A binder at this site on RimI, the ribosomal protein S18 acetylase from Thalassospira, must satisfy several kinds of chemistry at once. Hydrophobic side chains need covering, nearby arginines carry positive charge, and exposed backbone needs hydrogen-bond partners. The starting design is a 64-residue helical minibinder with a C-terminal loop.

Target sequence: MKDRMTMTAKHPYPVAPPHIRIATAQDVDDIHAMLFEIARATGCEDKFKSKPEDLARDGFGHRPAFEALIAHDGDVPVGLCLYFPSYSTFRGKAGIYIQDLFVAPEYRGGGFARHLIAKVAERARSQGGHYIRLSVDAGKIIGQRFYARIGMRHAHDERIHVLDGDAFDALIDG

Starting binder sequence: MTEVARRIVARVDAAIARGATPGELEELVAELLEQVDPNDPEQVAEFQALLDRLAEEFGQNLGA

Structure prediction before any mutation:
Amino acid sequence: MKDRMTMTAKHPYPVAPPHIRIATAQDVDDIHAMLFEIARATGCEDKFKSKPEDLARDGFGHRPAFEALIAHDGDVPVGLCLYFPSYSTFRGKAGIYIQDLFVAPEYRGGGFARHLIAKVAERARSQGGHYIRLSVDAGKIIGQRFYARIGMRHAHDERIHVLDGDAFDALIDG
Amino acid sequence: MTEVARRIVARVDAAIARGATPGELEELVAELLEQVDPNDPEQVAEFQALLDRLAEEFGQNLGA
Repeated sequence: MKDRMTMTAKHPYPVAPPHIRIATAQDVDDIHAMLFEIARATGCEDKFKSKPEDLARDGFGHRPAFEALIAHDGDVPVGLCLYFPSYSTFRGKAGIYIQDLFVAPEYRGGGFARHLIAKVAERARSQGGHYIRLSVDAGKIIGQRFYARIGMRHAHDERIHVLDGDAFDALIDG
Repeated sequence: MTEVARRIVARVDAAIARGATPGELEELVAELLEQVDPNDPEQVAEFQALLDRLAEEFGQNLGA
């Protein structure tokens, strides 16, 4: 129990962390719902274009673009970590890139997010992986602090560049 | 605790009590950072302690 004052809508009892497992195609609707909750909670609903059929096709088809670990409390989805393979050529090491992390409000503050990340890392290491990378928006200082407290180092010298839309097509066609 | 930190903590706690989302808290905290004197080590440390307190409850969601 802690000093966070007034918004304590947590479980009234100590509970074991929810069971974490690899997601399958049957989880697509729950994954999509959790991704939408991330977008809603950060005010990004207008940017959220993904549909369940996109996830089914690209995550659980012939050549999966990602994996996810998922957790439920009964039938209620409460945790998601969605990630894909990464490779560091200068280090000669495989790793993973975490794309999304969601923990339901009822399970926040008790270490479950760290546990979920640790389970992803454990799975990656069993498959030869040696690192995790992720990106946090420059303006999300609370979020940046969370990952720093886990031990992630901010790679100050890297900036993400994007080519998409008409500019992507123009490079190919022009 | 410094007077600046007391005001900042009070505003953050009030927002939490009203049900602020993680995104709303990020915006509020970024605004409140402007009130911290970066040359006052006590204020800086107090603001960092606030971030540490908030990170566990509100900092874990990630998406793009």

All structures and effects on binding described here are computed estimates, and none is a measurement. Each trial mutates the binder and is compared with the working design, the best one up to that point.

## Trial 1: A55L/E57P

As a result of A55L/E57P, much of the predicted affinity is lost. In binder helix 3, Ala55 originally rests against target Arg145 and Phe146, while Glu57 forms a salt bridge with target Lys10. The variant has no reliable bound arrangement. Leucine may crowd the interface and proline may distort the helix, but their effects cannot be separated.

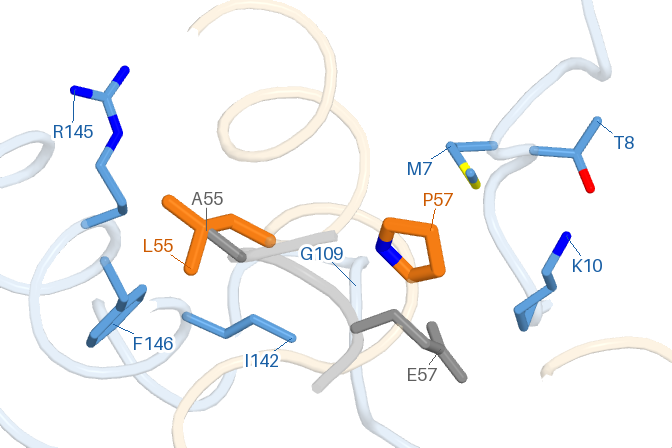
A55L/E57P near target Lys10, Arg145 and Phe146, with old side chains in gray, new ones in orange and target residues in blue. Dashes in these pictures mark polar contacts in a single prediction; the text goes by what most predictions agree on, which may be fewer bonds.

## Trial 2: E42R/N61Y

The E42R/N61Y variant is predicted to bind far better. In the binder's terminal loop, Asn61 touches target Phe102 and hydrogen-bonds to the Val103 backbone. Tyr61 gives up that bond but lies against target Ile38, Ala41, Phe102 and Arg108, hydrogen-bonding to the arginine. Binder Leu62 also reaches target Ile98, Gln99 and Asp100, while binder Gln60 loses target Val103 and Tyr147.

Position 42, in helix 3, makes no persistent contact with either side chain. The ring's wider coverage is therefore a plausible explanation, although neither mutation is tested alone. Both enter the working design.

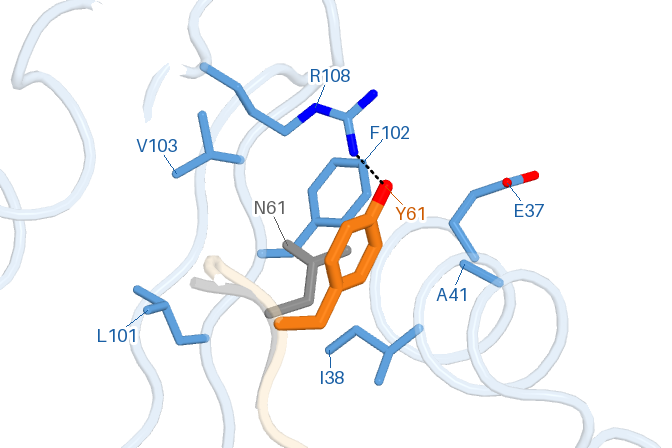
N61Y with target Ile38, Ala41, Phe102, Val103 and Arg108.

## Trial 3: A55Y

Model output for A55Y shows severely impaired binding. Tyrosine keeps the alanine's contacts with target Arg145 and Phe146 and adds Arg149. Despite the extra contact, the ring is probably too large for a position where binder and target helices approach closely.

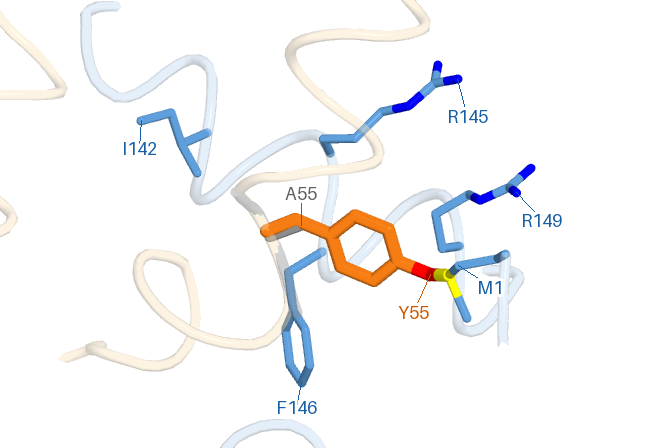
A55Y beside target Arg145, Phe146 and Arg149.

## Trial 4: G23I/E56K

Applied to the working design, G23I/E56K strongly disfavors predicted binding. In helix 2, Ile23 retains the glycine's backbone hydrogen bond to target Ala41 and adds contact with Thr42. Position 56 keeps its backbone bond to target Gly109, but lysine replaces a salt bridge to target Arg149 with a close pair of positive charges. Repulsion is a likely contributor, and crowding at position 23 cannot be excluded.

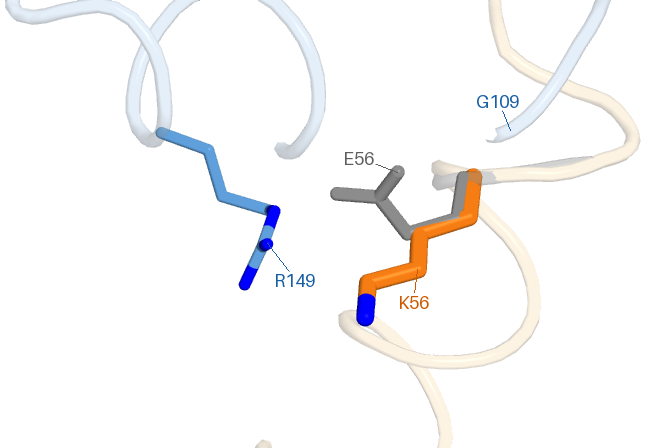
E56K with target Gly109 and Arg149.

## Trial 5: L51W

With L51W, predicted affinity falls sharply. Leu51 in helix 3 lies against target Ile141 and Arg145. Tryptophan retains both and adds a hydrogen bond to the Ile141 backbone, but binder Phe47 loses its contact with that isoleucine. The bulky indole appears to disturb the shared hydrophobic packing, which new contacts here and elsewhere do not offset.

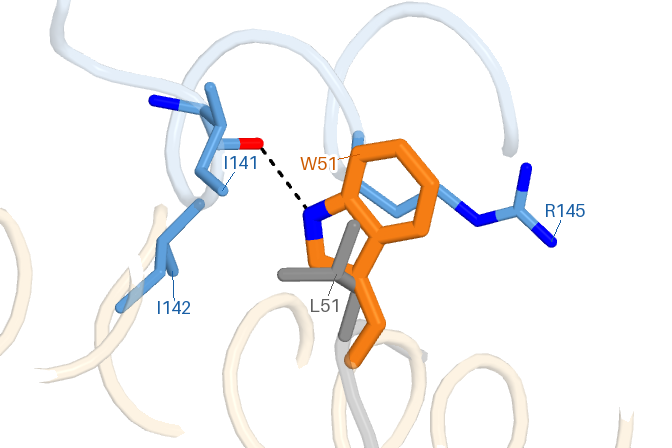
L51W against target Ile141, Ile142 and Arg145.

## Trial 6: A30R

The A30R variant is expected to bind better. Ala30 in helix 2 only grazes target Gly139 and Ile141, whereas arginine reaches far enough to lie against Gly139. Binder Glu57 also gains contact with target Lys10. A long side chain with a polar tip plausibly suits the exposed backbone of this glycine-containing loop. Arg30 is carried forward.

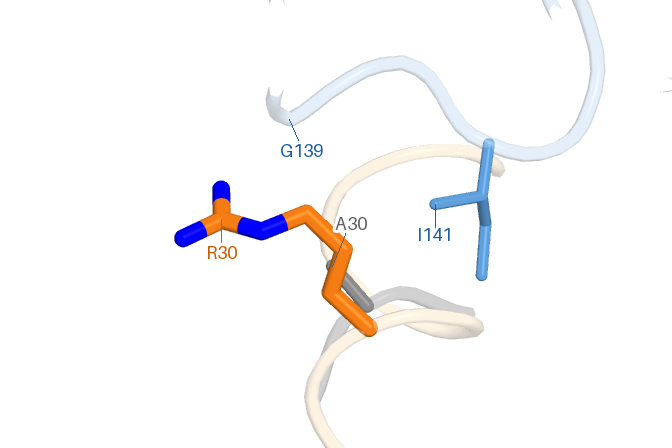
A30R near target Gly139 and Ile141.

## Trial 7: E56L/E57D

The model indicates impaired binding for E56L/E57D. Leu56 keeps the backbone bond to target Gly109 but cannot form the glutamate's salt bridge with Arg149. Asp57 turns a simple contact with target Lys10 into a salt bridge, and binder Gln48 loses target Arg145. The exchange of ion pairs may be unfavorable, or aspartate may weaken the helix; neither mutation is isolated.

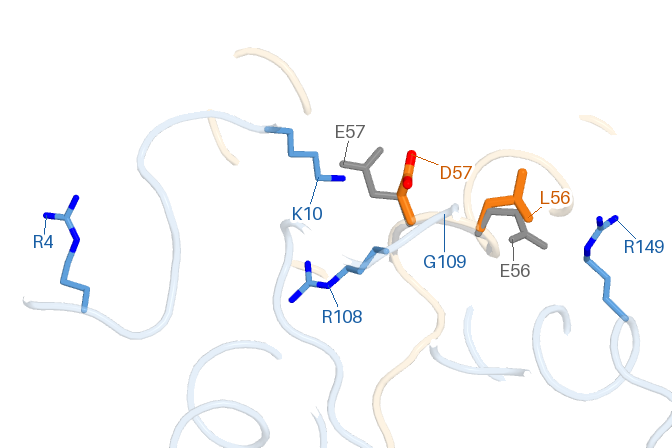
E56L/E57D with target Lys10, Gly109 and Arg149.

## Trial 8: E26K

Introduced into the working design, E26K heavily disfavors modelled binding. Glu26 in helix 2 touches target Lys140 and Ile142 and hydrogen-bonds to the backbone of Ile141, Ile142 and Gly143. With lysine, the binder can no longer be placed with confidence. These backbone groups begin a target helix, where free amide NH groups and a partial positive charge should suit a carboxylate and reject an amine.

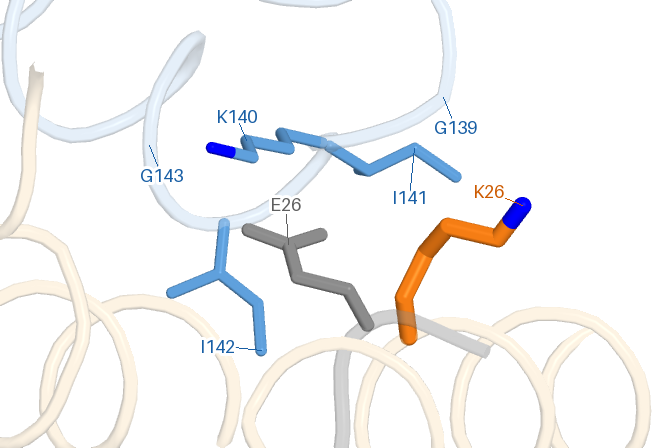
E26K beside the target segment from Gly139 to Gly143.

## Trial 9: A55V

As a result of A55V, predicted affinity is lost. Valine adds target Arg149 to the alanine's contacts with Arg145 and Phe146, but binder Arg30, Phe47 and Gln48 lose target Gly139, Ile141 and Arg145, respectively. Even a small branched side chain seems to push the surfaces apart, consistent with the results for larger residues here.

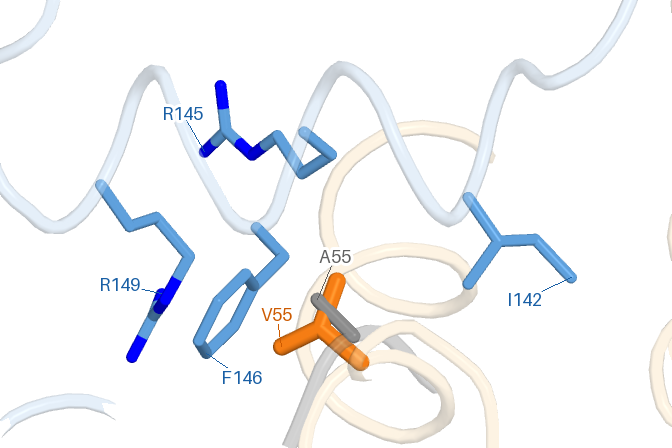
A55V beside target Arg145, Phe146 and Arg149.

## Trial 10: Q60G

The Q60G variant binds better in the prediction. Gln60 in the terminal loop rests on target Arg108, Ala113 and Phe146, while glycine only brushes Leu101, Phe102, Val103 and Ala113. Binder Tyr61 gains a hydrogen bond to the target Val103 backbone, and binder Pro22 meets target Arg108. Binder Gln48, Glu56 and Glu57 lose their links to target Arg145, Arg149 and Lys10, respectively.

Glycine's small size and flexibility may let the loop settle more favorably, outweighing those losses. Gly60 joins the working design.

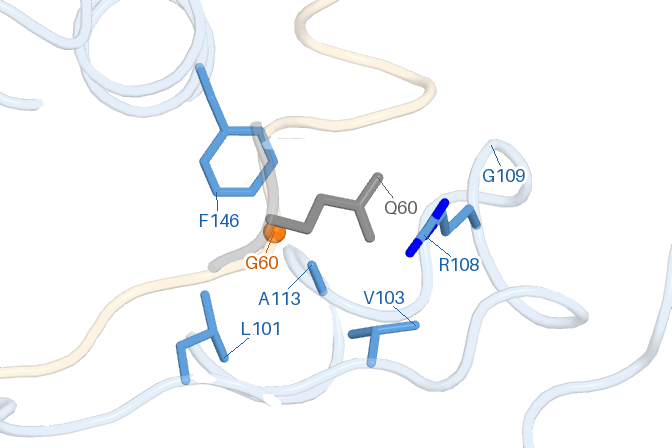
Q60G among target Leu101, Val103, Arg108, Ala113 and Phe146.

## Trial 11: F58Y

Model output for F58Y shows essentially unaltered binding. Phe58 in helix 3 makes marginal contact with target Arg108 and Ile142, and tyrosine sits more fully against Arg108. The added hydroxyl seems tolerated without benefit, so Phe58 stays.

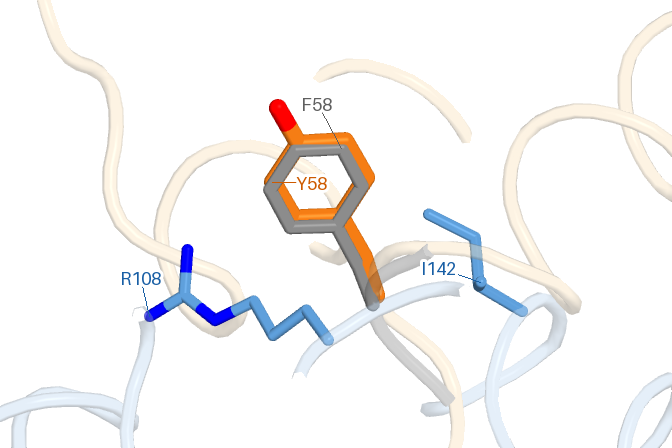
F58Y near target Arg108 and Ile142.

## Trial 12: A64S

Applied to the working design, A64S is predicted to be binding-neutral. The C-terminal alanine skims target Gln99 and Asp100, and serine adds a hydrogen bond to Gln99. At a presumably mobile chain end, this bond may be worth little more than one to water. Ala64 is retained.

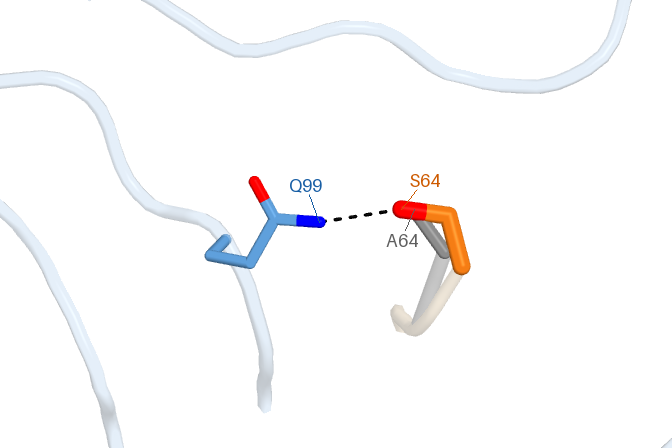
A64S beside target Gln99.

## Trial 13: E24Q/F58Y

With E24Q/F58Y, predicted affinity is neither gained nor lost. Position 24 in helix 2 has no lasting target contact before or after. Tyr58 again strengthens a marginal contact with target Arg108, and binder Glu56 gains a salt bridge with target Arg114. These additions bring no evident advantage, and the pair is not adopted.

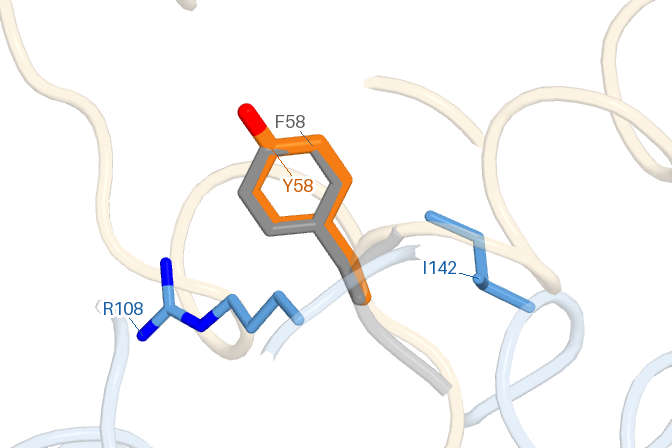
F58Y, from the double mutant, with target Arg108 and Ile142.

## Trial 14: E24Q

The E24Q variant is expected to bind about as well. Neither glutamate nor glutamine engages the target consistently, which probably explains why removing this charge matters little. Glu24 stays.

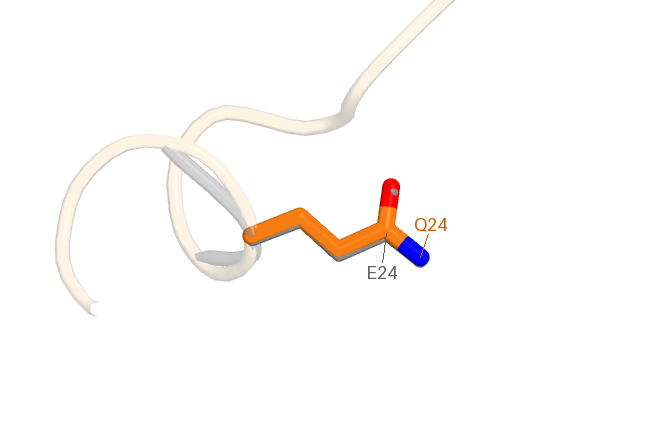
E24Q, with no target residue close enough to be drawn.

## Trial 15: L33K

The model reports roughly unchanged binding for L33K. Both leucine and lysine at this helix 2 position only graze target Ile141, and binder Pro22 loses target Arg108. The position appears peripheral enough to accept a charge, but Leu33 remains.

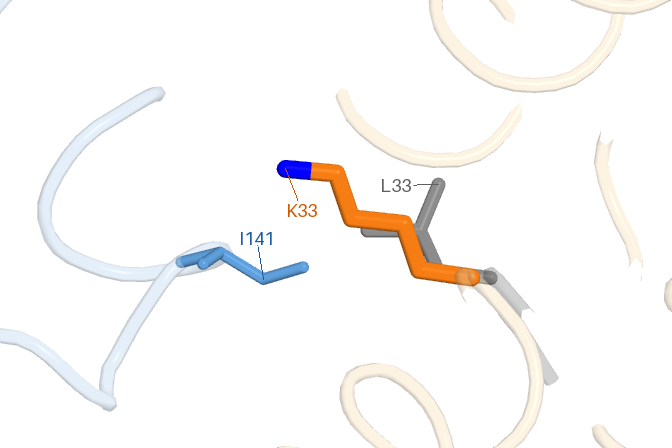
L33K near target Ile141.

## Trial 16: L62Y

In the working design, L62Y disfavors predicted binding. Leu62 in the terminal loop nestles among target Ile98, Gln99, Asp100, Leu101, Leu134 and Val136. Of these, tyrosine keeps only Leu101, including the backbone hydrogen bond, and turns toward Gly143, Phe146 and Tyr147. Binder Tyr61 loses its bond to target Val103, and binder Pro22 loses target Arg108. The ring apparently fits the leucine's pocket poorly and shifts the loop.

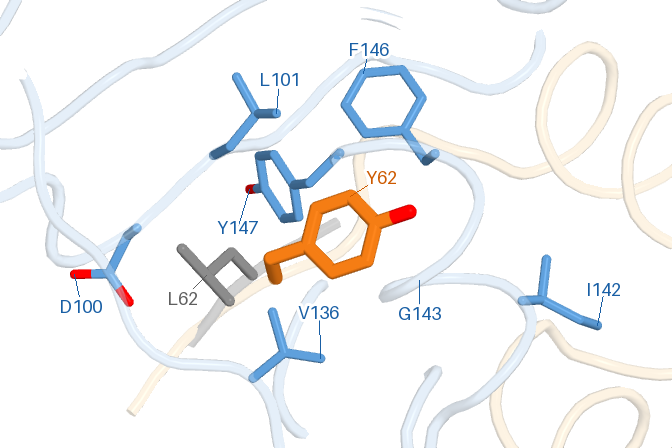
L62Y among target Leu101, Val136, Gly143, Phe146 and Tyr147.

## Trial 17: E26R

As a result of E26R, computed affinity drops steeply. The glutamate's hydrogen bonds to the backbone of target Ile141, Ile142 and Gly143 give way to a complex with no dependable arrangement. Arginine, like lysine, donates hydrogen bonds and carries positive charge, supporting the inference that this helix end needs an acidic acceptor.

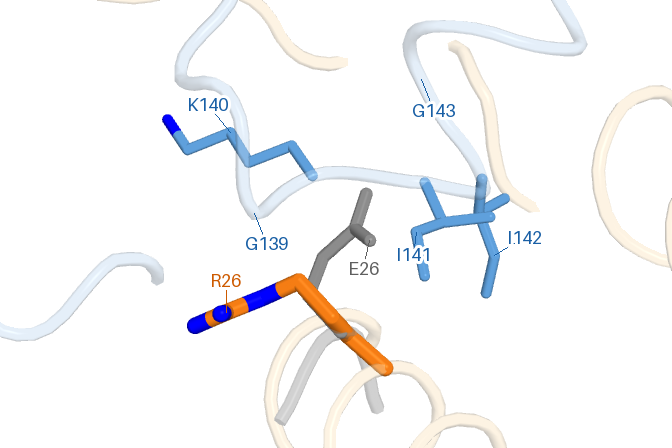
E26R beside target Lys140, Ile141, Ile142 and Gly143.

## Trial 18: L51F

The L51F variant is predicted to bind worse. Phenylalanine keeps the leucine's contacts with target Ile141 and Arg145 and adds Ile142. Binder Arg30 gains contact with target Ile141, but binder Phe47 loses it, as it does with tryptophan. Both aromatic substitutions therefore seem to crowd a space that leucine fills adequately.

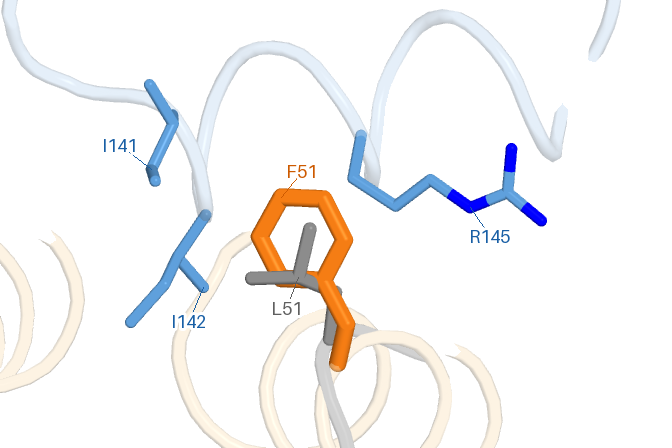
L51F against target Ile141, Ile142 and Arg145.

## The resulting design

The best design overall combines A30R/E42R/Q60G/N61Y. It is predicted to bind far better than the starting design, through a confidently modelled interface in which Arg30 also hydrogen-bonds to the target Gly139 backbone.

Final binder sequence: MTEVARRIVARVDAAIARGATPGELEELVRELLEQVDPNDPRQVAEFQALLDRLAEEFGGYLGA

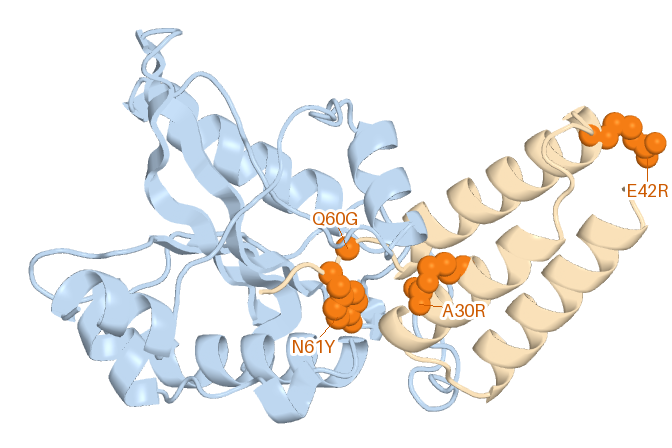
The final complex, with the target in pale blue, the binder in pale orange and side chains that differ from the start as orange spheres.

## What the target asks of a binder

On binder helix 2, the predictions favor glutamate at position 26, facing the backbone of target Ile141 to Gly143, and arginine at 30, reaching target Gly139. On helix 3, they favor leucine at 51 and alanine at 55, alongside the Phe47 contact with target Ile141 and the Asp52 salt bridges to target Arg145 and Arg149. Glutamate at 56 also appears preferable, though it is only changed in double mutants and its salt bridge is not constant.

In the terminal loop, the predictions favor glycine at 60 and leucine at 62, in the pocket lined by target Leu101, Leu134 and Val136. Between them, tyrosine at 61 covers target Phe102 and Arg108, although its benefit is seen only together with Arg42.

Positions 24, 33, 58 and 64 tolerate the substitutions tried without predicted gain. The features to avoid are positive charge at 26 and probably at 56, aromatic rings at 51 or 62, and side chains larger than alanine at 55, where added contact comes with weaker predicted binding.